Variants of a minibinder against arsenate reductase

The target was arsenate reductase (glutaredoxin) from Bacteroidota.

Target sequence: MIRVYHNPRCTKSREAVKYLEEKGVEAQVVEYMKEPLTPNELEVILDALDMEPMELIRTNEAIWKEEFKGKELDDDELILAMIEYPKLMQRPIVMNGDKAVVARPAEKSDEVL

Starting minibinder sequence: SLEKAKEMLEKNSDHFKELLKEVYDSFKADPPKDEDELQDLFENMFFETMDVILAEQGEDEEENIKAIYMVQDIIFEVQKKIINQ

A model of the two together, with the target as the first chain:
């Protein structure tokens, strides 16, 4: 089952959902801003992306600059930061089994279809 | 709907003019590195503006969500034109 980790307020995230719909791809849309991911779920996503936690953080967010910038955080602390502050997590993420991409642009989804 | 998006734009034009100015000022003070970061800056400030508008009018985001997304996309295209001018 294809999953899209989706923030509806994000235009790029909406474009990815629309792209998959137009290709006839059936996907489970996961609104992680409303129903928080668990640390284990985020670890699975990071493994599928083949990313370290720091690579998935949106460092241009105000909350990153105010609360986290300049601190030495390990991987577990970075994961917990994204769980507590979901805006920190880059989106959209399109996942198919053990493979995932950050779908920016939406067509990057093709890599995991 | 498109009709509701047009109504929202017309009714709240002063709020959206202020948004465009605030995003432009923030862009000048700390320029985003690319269009993706500009879009992220815009989205954060756009929804701050929408939260104020909805509170003032006693309206719910979910009931207006399709119109809000259309307005978001329309105003972002205007923002890009202003920044590139």
């Amino acid at each position: 089952m294809i999953r899209v980790y989706h923030n509806p307020r994000c235009t790029k995230s909406r474009e990815a959902v629309k792209y998959l719909e137009e290709k006839g791809v059936e996907a489970q849309v996961v609104e992680y801003m409303k129903e928080p991911l668990t640390p284990n779920e985020l670890e699975v996503i990071l493994d599928a992306l083949d990313m370290e936690p720091m690579e998935l953080i949106r460092t241009n967010e105000a909350i990153w600059k105010e609360e986290f910038k300049g601190k030495e955080l390990d991987d577990d602390e970075l994961i917990l930061a994204m769980i507590e502050y979901p805006k920190l997590m880059q989106r959209p993420i399109v996942m198919n089994g053990d493979k995932a991409v950050v779908a920016r642009p939406a067509e990057k989804s093709d890599e995991v279809l | 709907s498109l009709e509701k998006a047009k109504e929202m734009l017309e009714k709240n034009s002063d709020h959206f003019k202020e948004l465009l100015k605030e995003v432009y000022d923030s862009f000048k003070a700390d320029p985003p590195k690319d269009e993706d970061e500009l879009q992220d800056l815009f989205e954060n400030m756009f929804f701050e503006t929408m939260d104020v508008i909805l509170a003032e009018q006693g309206e719910d985001e979910e009931e207006n969500i399709k119109a809000i997304y259309m307005v978001q996309d329309i105003i972002f295209e205007v923002q890009k034109k202003i920044i590139n001018q």

All structures and effects on binding were predicted by computer, not measured.

Round 1. The change L2->K put a lysine in the binder's first helix, where the leucine had made no lasting contact with the target. In a word, its predicted effect was neutral. The lysine did not engage the target either, which probably explained the indifference, and the starting design was retained.

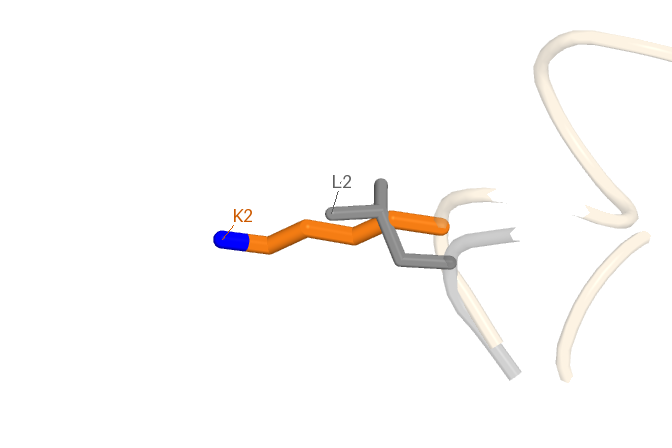
The L2->K site, with the old side chain in gray and the new one in orange; target residues, blue in the close-ups, are too distant to be drawn here. The close-ups each come from a single predicted structure, whose polar contacts are dashed; only those that persist from model to model count as bonds in the text.

Round 2. E43->R reversed a charge in the second helix. The glutamate had rested against target C10, hydrogen-bonded to the backbone of T11 and formed a salt bridge with R91. The variant was predicted to bind far worse than the starting design and was set aside. It could not be placed reliably on the target, so its contacts were unknown. A long, positive side chain was plausibly ill suited to a site beside target R91.

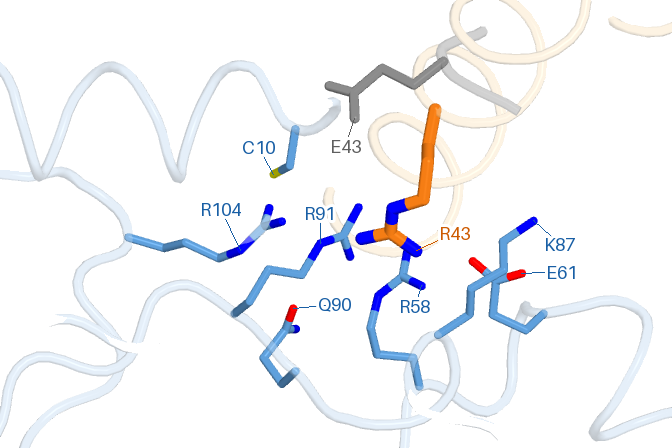
E43->R laid onto the earlier design's pose, with target residues including C10, R58 and R91.

Round 3. D40->H replaced an aspartate in the second helix that had lain against target R58 and formed salt bridges with R58, R91 and R104. Against the target, this variant performed far worse in the prediction than the best design so far, and it was dropped. No dependable bound arrangement emerged. Histidine is bulkier and mostly uncharged, so it presumably could not satisfy this cluster of arginines.

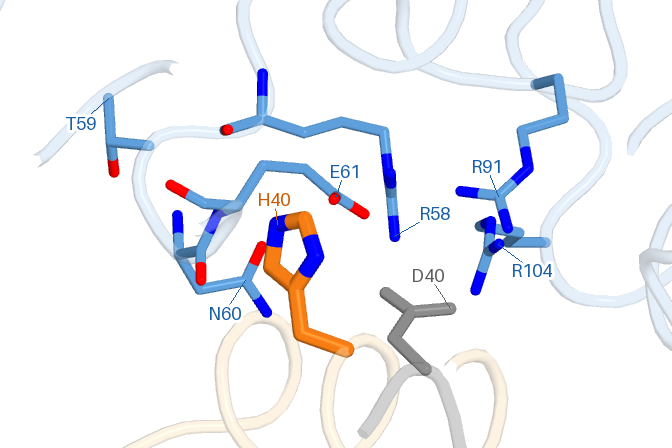
D40->H laid onto the earlier design's pose, with target residues including R58, R91 and R104.

Round 4. F47->W enlarged an aromatic residue of the second helix that had leaned on target R9. With this change, binding was expected to be better, and W47 was carried forward. The tryptophan kept the packing and added a hydrogen bond to the backbone of R9, although binder E43 lost its salt bridge to target R91. The indole ring offers a broader face and an NH donor that phenylalanine lacks, and either could have contributed.

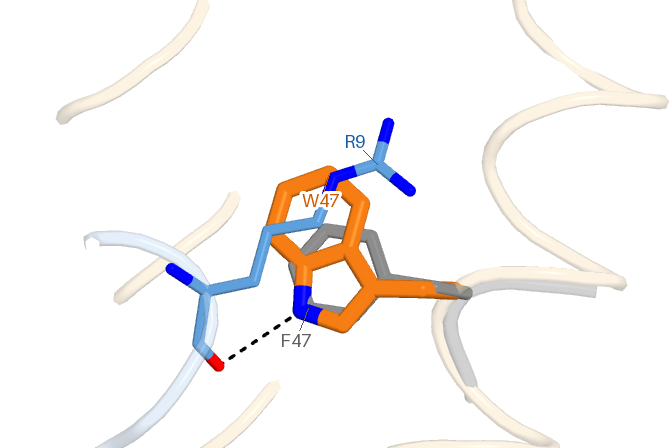
F47->W beside target R9.

Round 5. E61->Q removed the charge from a glutamate in the binder's third helix that had formed a salt bridge with target R9. The change was predicted to leave binding about the same and was not kept. The glutamine hydrogen-bonded to R9, while binder D36 gained a salt bridge to target R104 and binder E37 settled against target N60. A neutral polar partner for R9 appeared to be enough at this position.

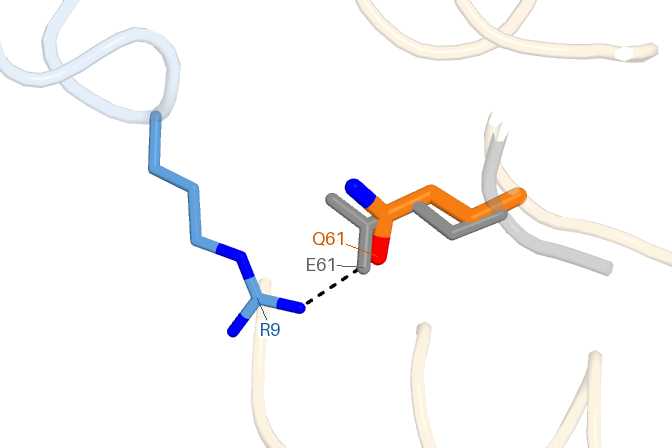
The binder's E61->Q change beside target R9.

Round 6. N44->D turned an amide in the second helix into an acid of nearly the same shape. The asparagine had been hydrogen-bonded to target E61. After the change, the computed affinity was much higher, and this variant, carrying W47 and D44, became the best design so far. D44 formed a salt bridge with target R58, despite lying near the negative charge of target E61. Meanwhile binder D40 lost its contacts with R58, and binder E43 its packing against target C10. An extra carboxylate in this basic region probably outweighed those costs.

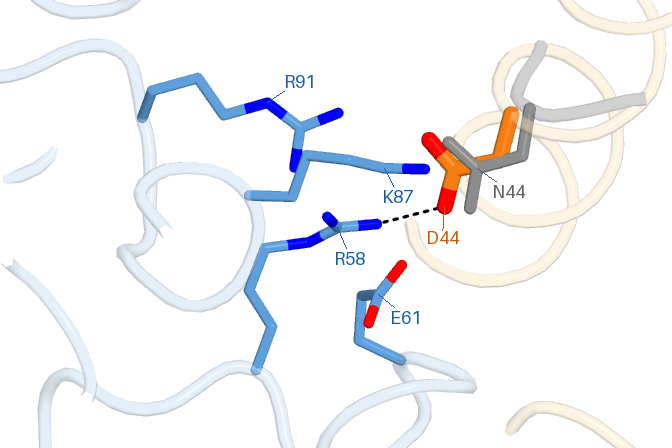
N44->D among target R58, E61, K87 and R91.

Round 7. E37->H altered a glutamate near the start of the second helix that had hydrogen-bonded to target N60. Put briefly, the predicted result was far worse, and E37 stayed. The histidine only grazed N60. Binder D40 regained its contacts with target R58, and binder E43 its packing against target C10, without rescuing the design. The missing hydrogen bond, the lost charge or an awkward fit of the ring could have been responsible.

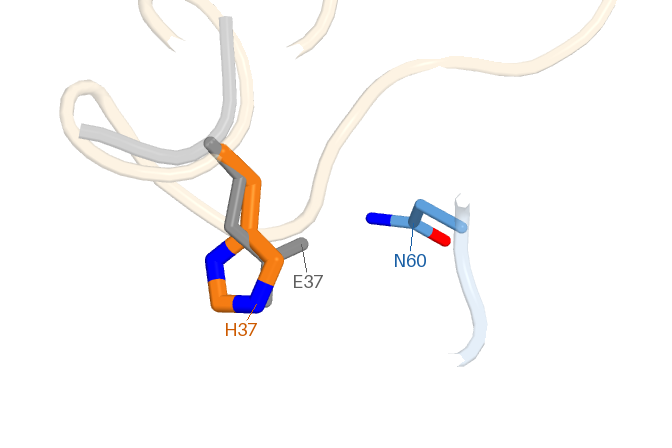
E37->H beside target N60.

Round 8. D44->Q put a longer, neutral amide in place of the aspartate that had paired with target R58 close to target E61. The binder was predicted to hold the target far less well, so D44 was retained. The glutamine made only glancing contact with target E61 and A62. Elsewhere, binder D40 paired with target R58, binder Y69 met target P8, and binder D73 paired with target R14. Since both amides fared much worse than aspartate, negative charge seemed to be what position 44 needed.

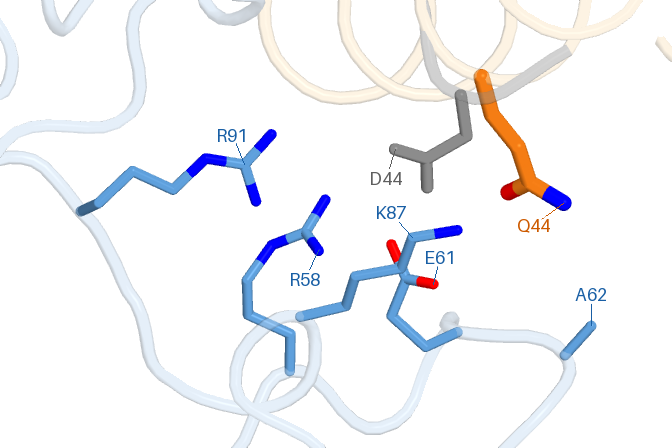
D44->Q among target R58, E61, A62, K87 and R91.

Round 9. D40->S substituted a small hydroxyl side chain for the aspartate, which at this stage formed salt bridges with target R91 and R104. The variant's modelled performance fell far below that of the best design so far, and it was discarded. Serine hydrogen-bonded to target R58, and among other shifts binder D36 switched its salt bridge from target K12 to R104. With both a small and a bulky replacement faring badly, loss of charge was a likelier cause than size.

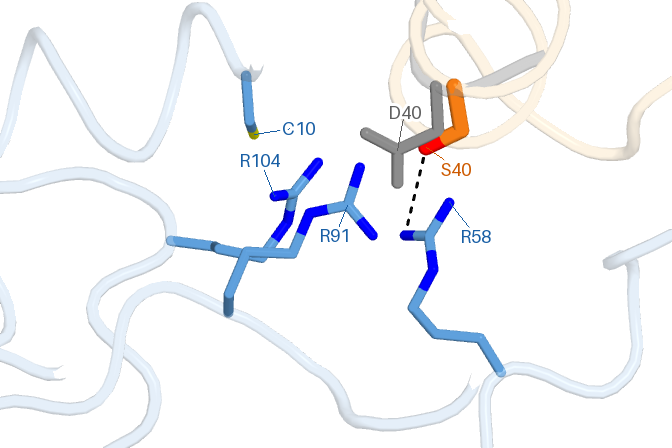
D40->S among target C10, R58, R91 and R104.

Round 10. E43->Y introduced an aromatic ring where the glutamate had nestled against target T11, hydrogen-bonding to its backbone and side chain. With tyrosine there, binding was expected to be much poorer, and the change was rejected. The tyrosine hydrogen-bonded to target N7 and lay against R9, C10 and R91, but no longer held T11. Binder D73 picked up a hydrogen bond to T11 and binder D40 returned to target R58, while binder E37 lost its bond to target N60. Broad packing was apparently no substitute for a carboxylate at the T11 backbone.

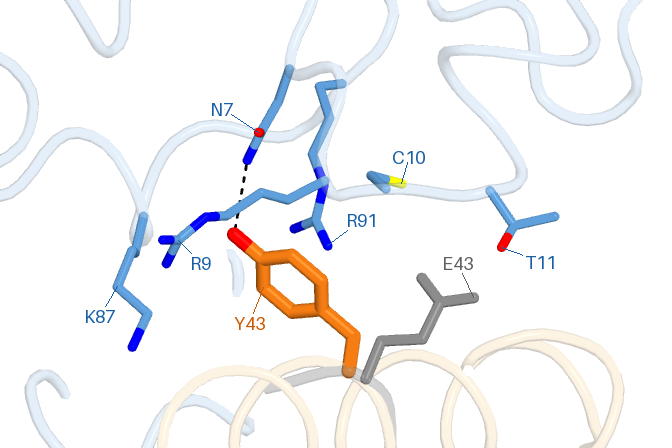
E43->Y with target residues including N7, R9, C10, T11 and R91.

Round 11. W47->D exchanged the tryptophan, which had packed against target R9 and hydrogen-bonded to its backbone, for a small acid. The calculation predicted greatly weakened binding, and W47 remained. This was so even though the aspartate formed salt bridges with target R9 and K87, and binder Q72 gained a hydrogen bond to target T11. Charge pairs must pay for shedding water, and here they probably returned less than a large ring laid against the arginine.

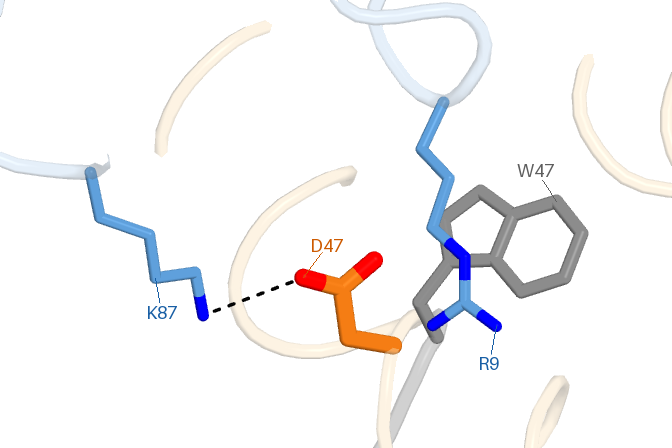
W47->D with target R9 and K87.

Round 12. E37->G removed the side chain that had hydrogen-bonded to target N60. Afterwards the predicted affinity was lower, and the glycine was not kept. It had no persistent contact with the target, although binder D36, D40 and E43 gained contacts with target R104, R58 and C10, respectively. As with histidine, the loss of an acid may have mattered, and glycine may also have loosened the helix.

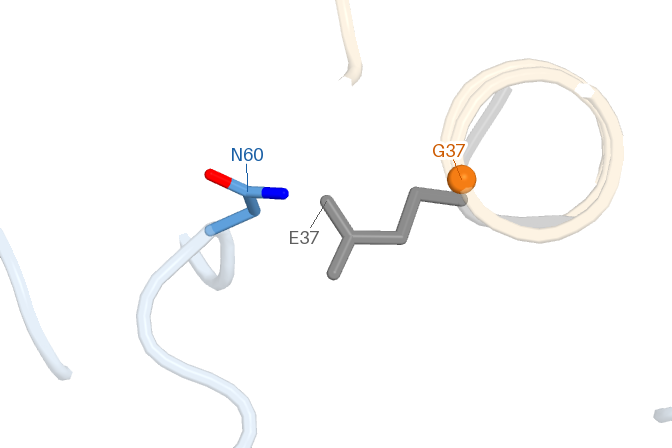
E37->G beside target N60.

Round 13. W47->E placed a glutamate where the tryptophan had lain against target R9 and bonded to its backbone. In short, the prediction was far worse, and the tryptophan was again retained. The binder's position on the target was too uncertain for contacts to be assigned. Together with the aspartate variant, this suggested that position 47 needed aromatic surface more than negative charge, whatever the acid's length.

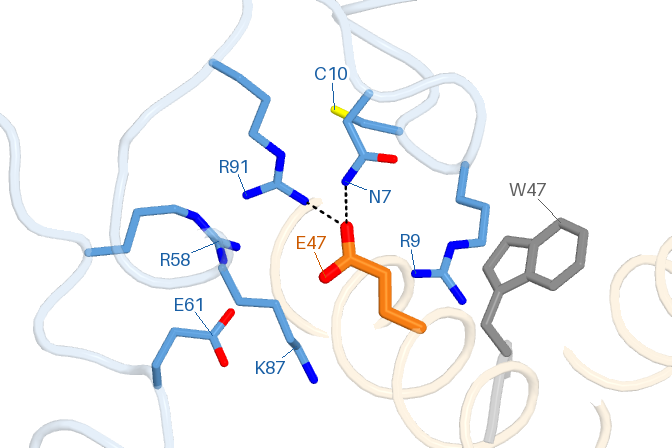
W47->E with target residues including R9, C10, K87 and R91.

Round 14. I82->L swapped isomeric side chains near the end of the third helix, where the isoleucine had no regular partner on the target. With leucine in place, binding was expected to be comparable, and the best design so far stood. The leucine likewise stayed clear of the target, so this conservative change probably had little means of affecting the interface.

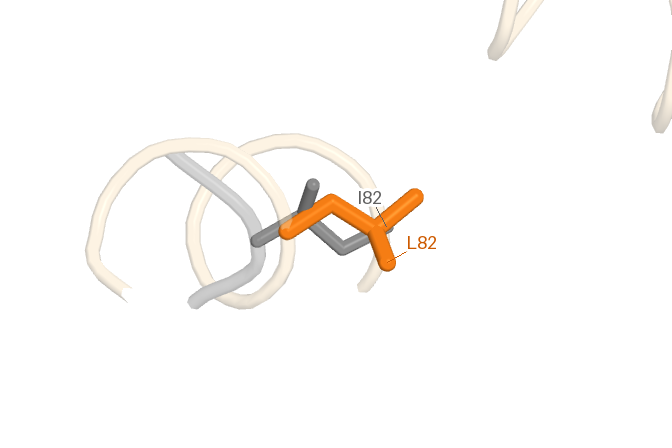
The I82->L site, with no target residue near enough to be drawn.

Round 15. D51->T replaced an aspartate one helical turn beyond binder W47 that had formed a salt bridge with target R9. The change was predicted to weaken binding and was not adopted. Threonine scarcely reached R9, making the lost ion pair the likely cause. Binder E61 had tolerated losing its charge beside the same arginine, perhaps because glutamine there still supplied a hydrogen bond.

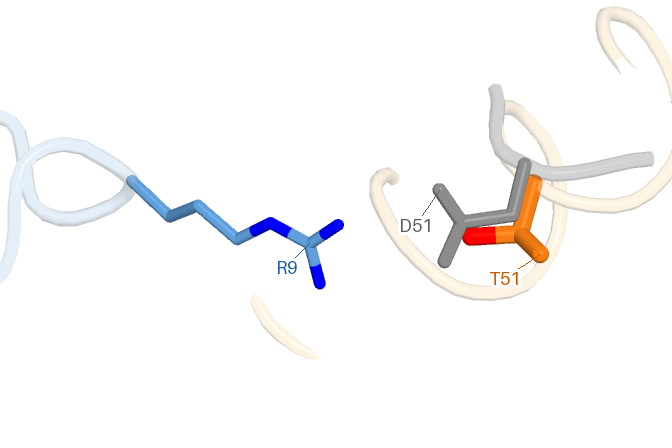
D51->T beside target R9.

Round 16. Q72->K added a positive charge to the third helix, where the glutamine had hydrogen-bonded to target R14 and the backbone of target R9. After the change, the computed affinity was about the same, and Q72 was kept. The lysine hydrogen-bonded to target T11 but sat near the positive R14, and binder D36 came to rest against target K12. The new contacts may have offset both the lost bonds and the repulsion.

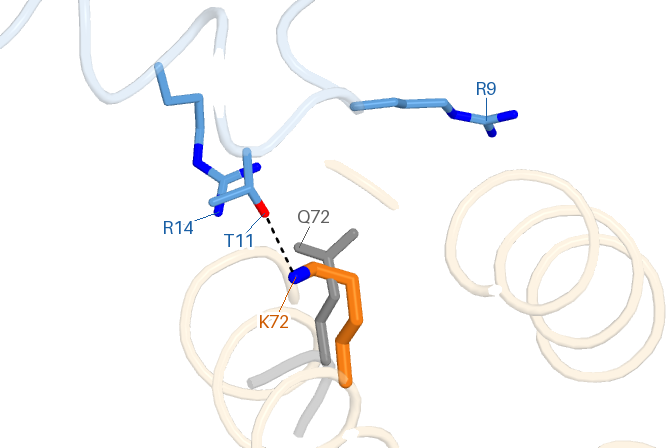
Q72->K among target R9, T11 and R14.

Round 17. E37->D shortened the acid that had hydrogen-bonded to target N60. The predicted effect was best summed up as neutral, and E37 stayed. The aspartate only brushed N60, while binder D36 gained packing against target K12. Aspartate, histidine and glycine had all given up the bond to N60, yet only aspartate was tolerated. This pointed to negative charge as the useful property, although the contacts showed no salt bridge to account for it.

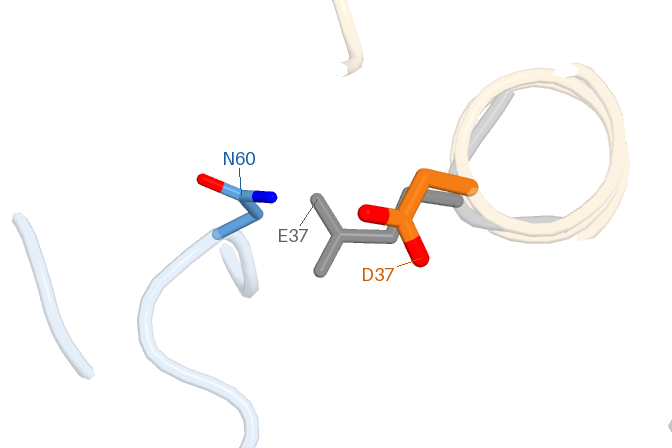
E37->D beside target N60.

Round 18. E43->D shortened the glutamate that had packed against target T11 and hydrogen-bonded to its backbone and side chain. The resulting binder was predicted to bind the target better, and D43 was carried forward. The aspartate preserved the hydrogen bonding without the packing. Around it, binder Q39 and Q72 gained hydrogen bonds to T11, and binder D36 pressed against target K12. The shorter acid may have let its neighbours draw closer while keeping the carboxylate that arginine and tyrosine lacked.

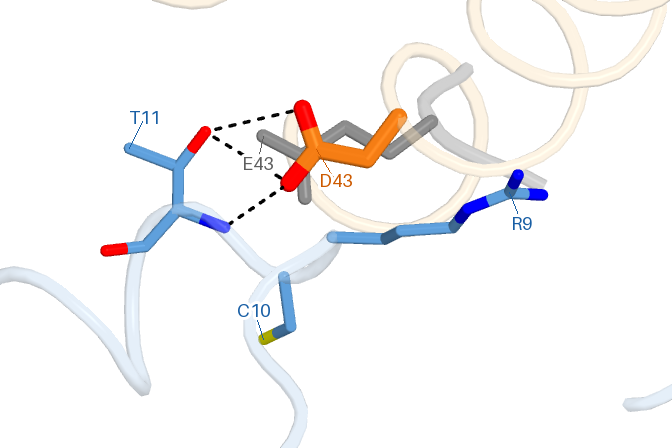
E43->D among target R9, C10 and T11.

The best design overall carried E43->D/N44->D/F47->W. It was predicted to bind far better than the starting design, and its interface was modelled with confidence.

Final sequence: SLEKAKEMLEKNSDHFKELLKEVYDSFKADPPKDEDELQDLFDDMFWETMDVILAEQGEDEEENIKAIYMVQDIIFEVQKKIINQ

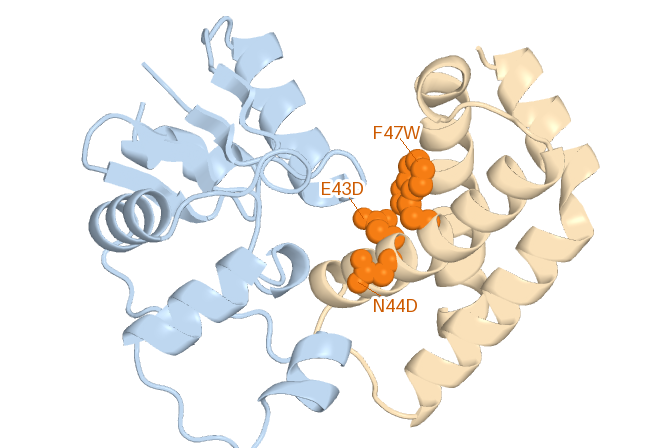
The whole final complex, with the target in pale blue, the binder in pale orange and the side chains of E43->D/N44->D/F47->W as orange spheres.

The predictions favored a binder whose second helix presented acids to the target's arginine-rich surface. Binder position 40 needed its aspartate, facing target R58, R91 and R104. Position 43 did best with a short acid hydrogen-bonded to target T11. Position 44 strongly preferred aspartate to an amide, probably for its charge in general, since its salt bridge to target R58 was absent from the final model. Position 37 accepted either acid. At target R9, the favored arrangement combined an aromatic ring at binder position 47, tryptophan ahead of phenylalanine, with an aspartate at position 51.

The third helix added contacts around target P8, R9, T11 and R14, but binder positions 61 and 72 tolerated the polar replacements tried, as positions 2 and 82 tolerated changes away from the interface. The predictions weighed against removing the negative charge at binder positions 37, 40, 43, 44 or 51, and against trading the ring at position 47 for an acid, even one that formed new salt bridges.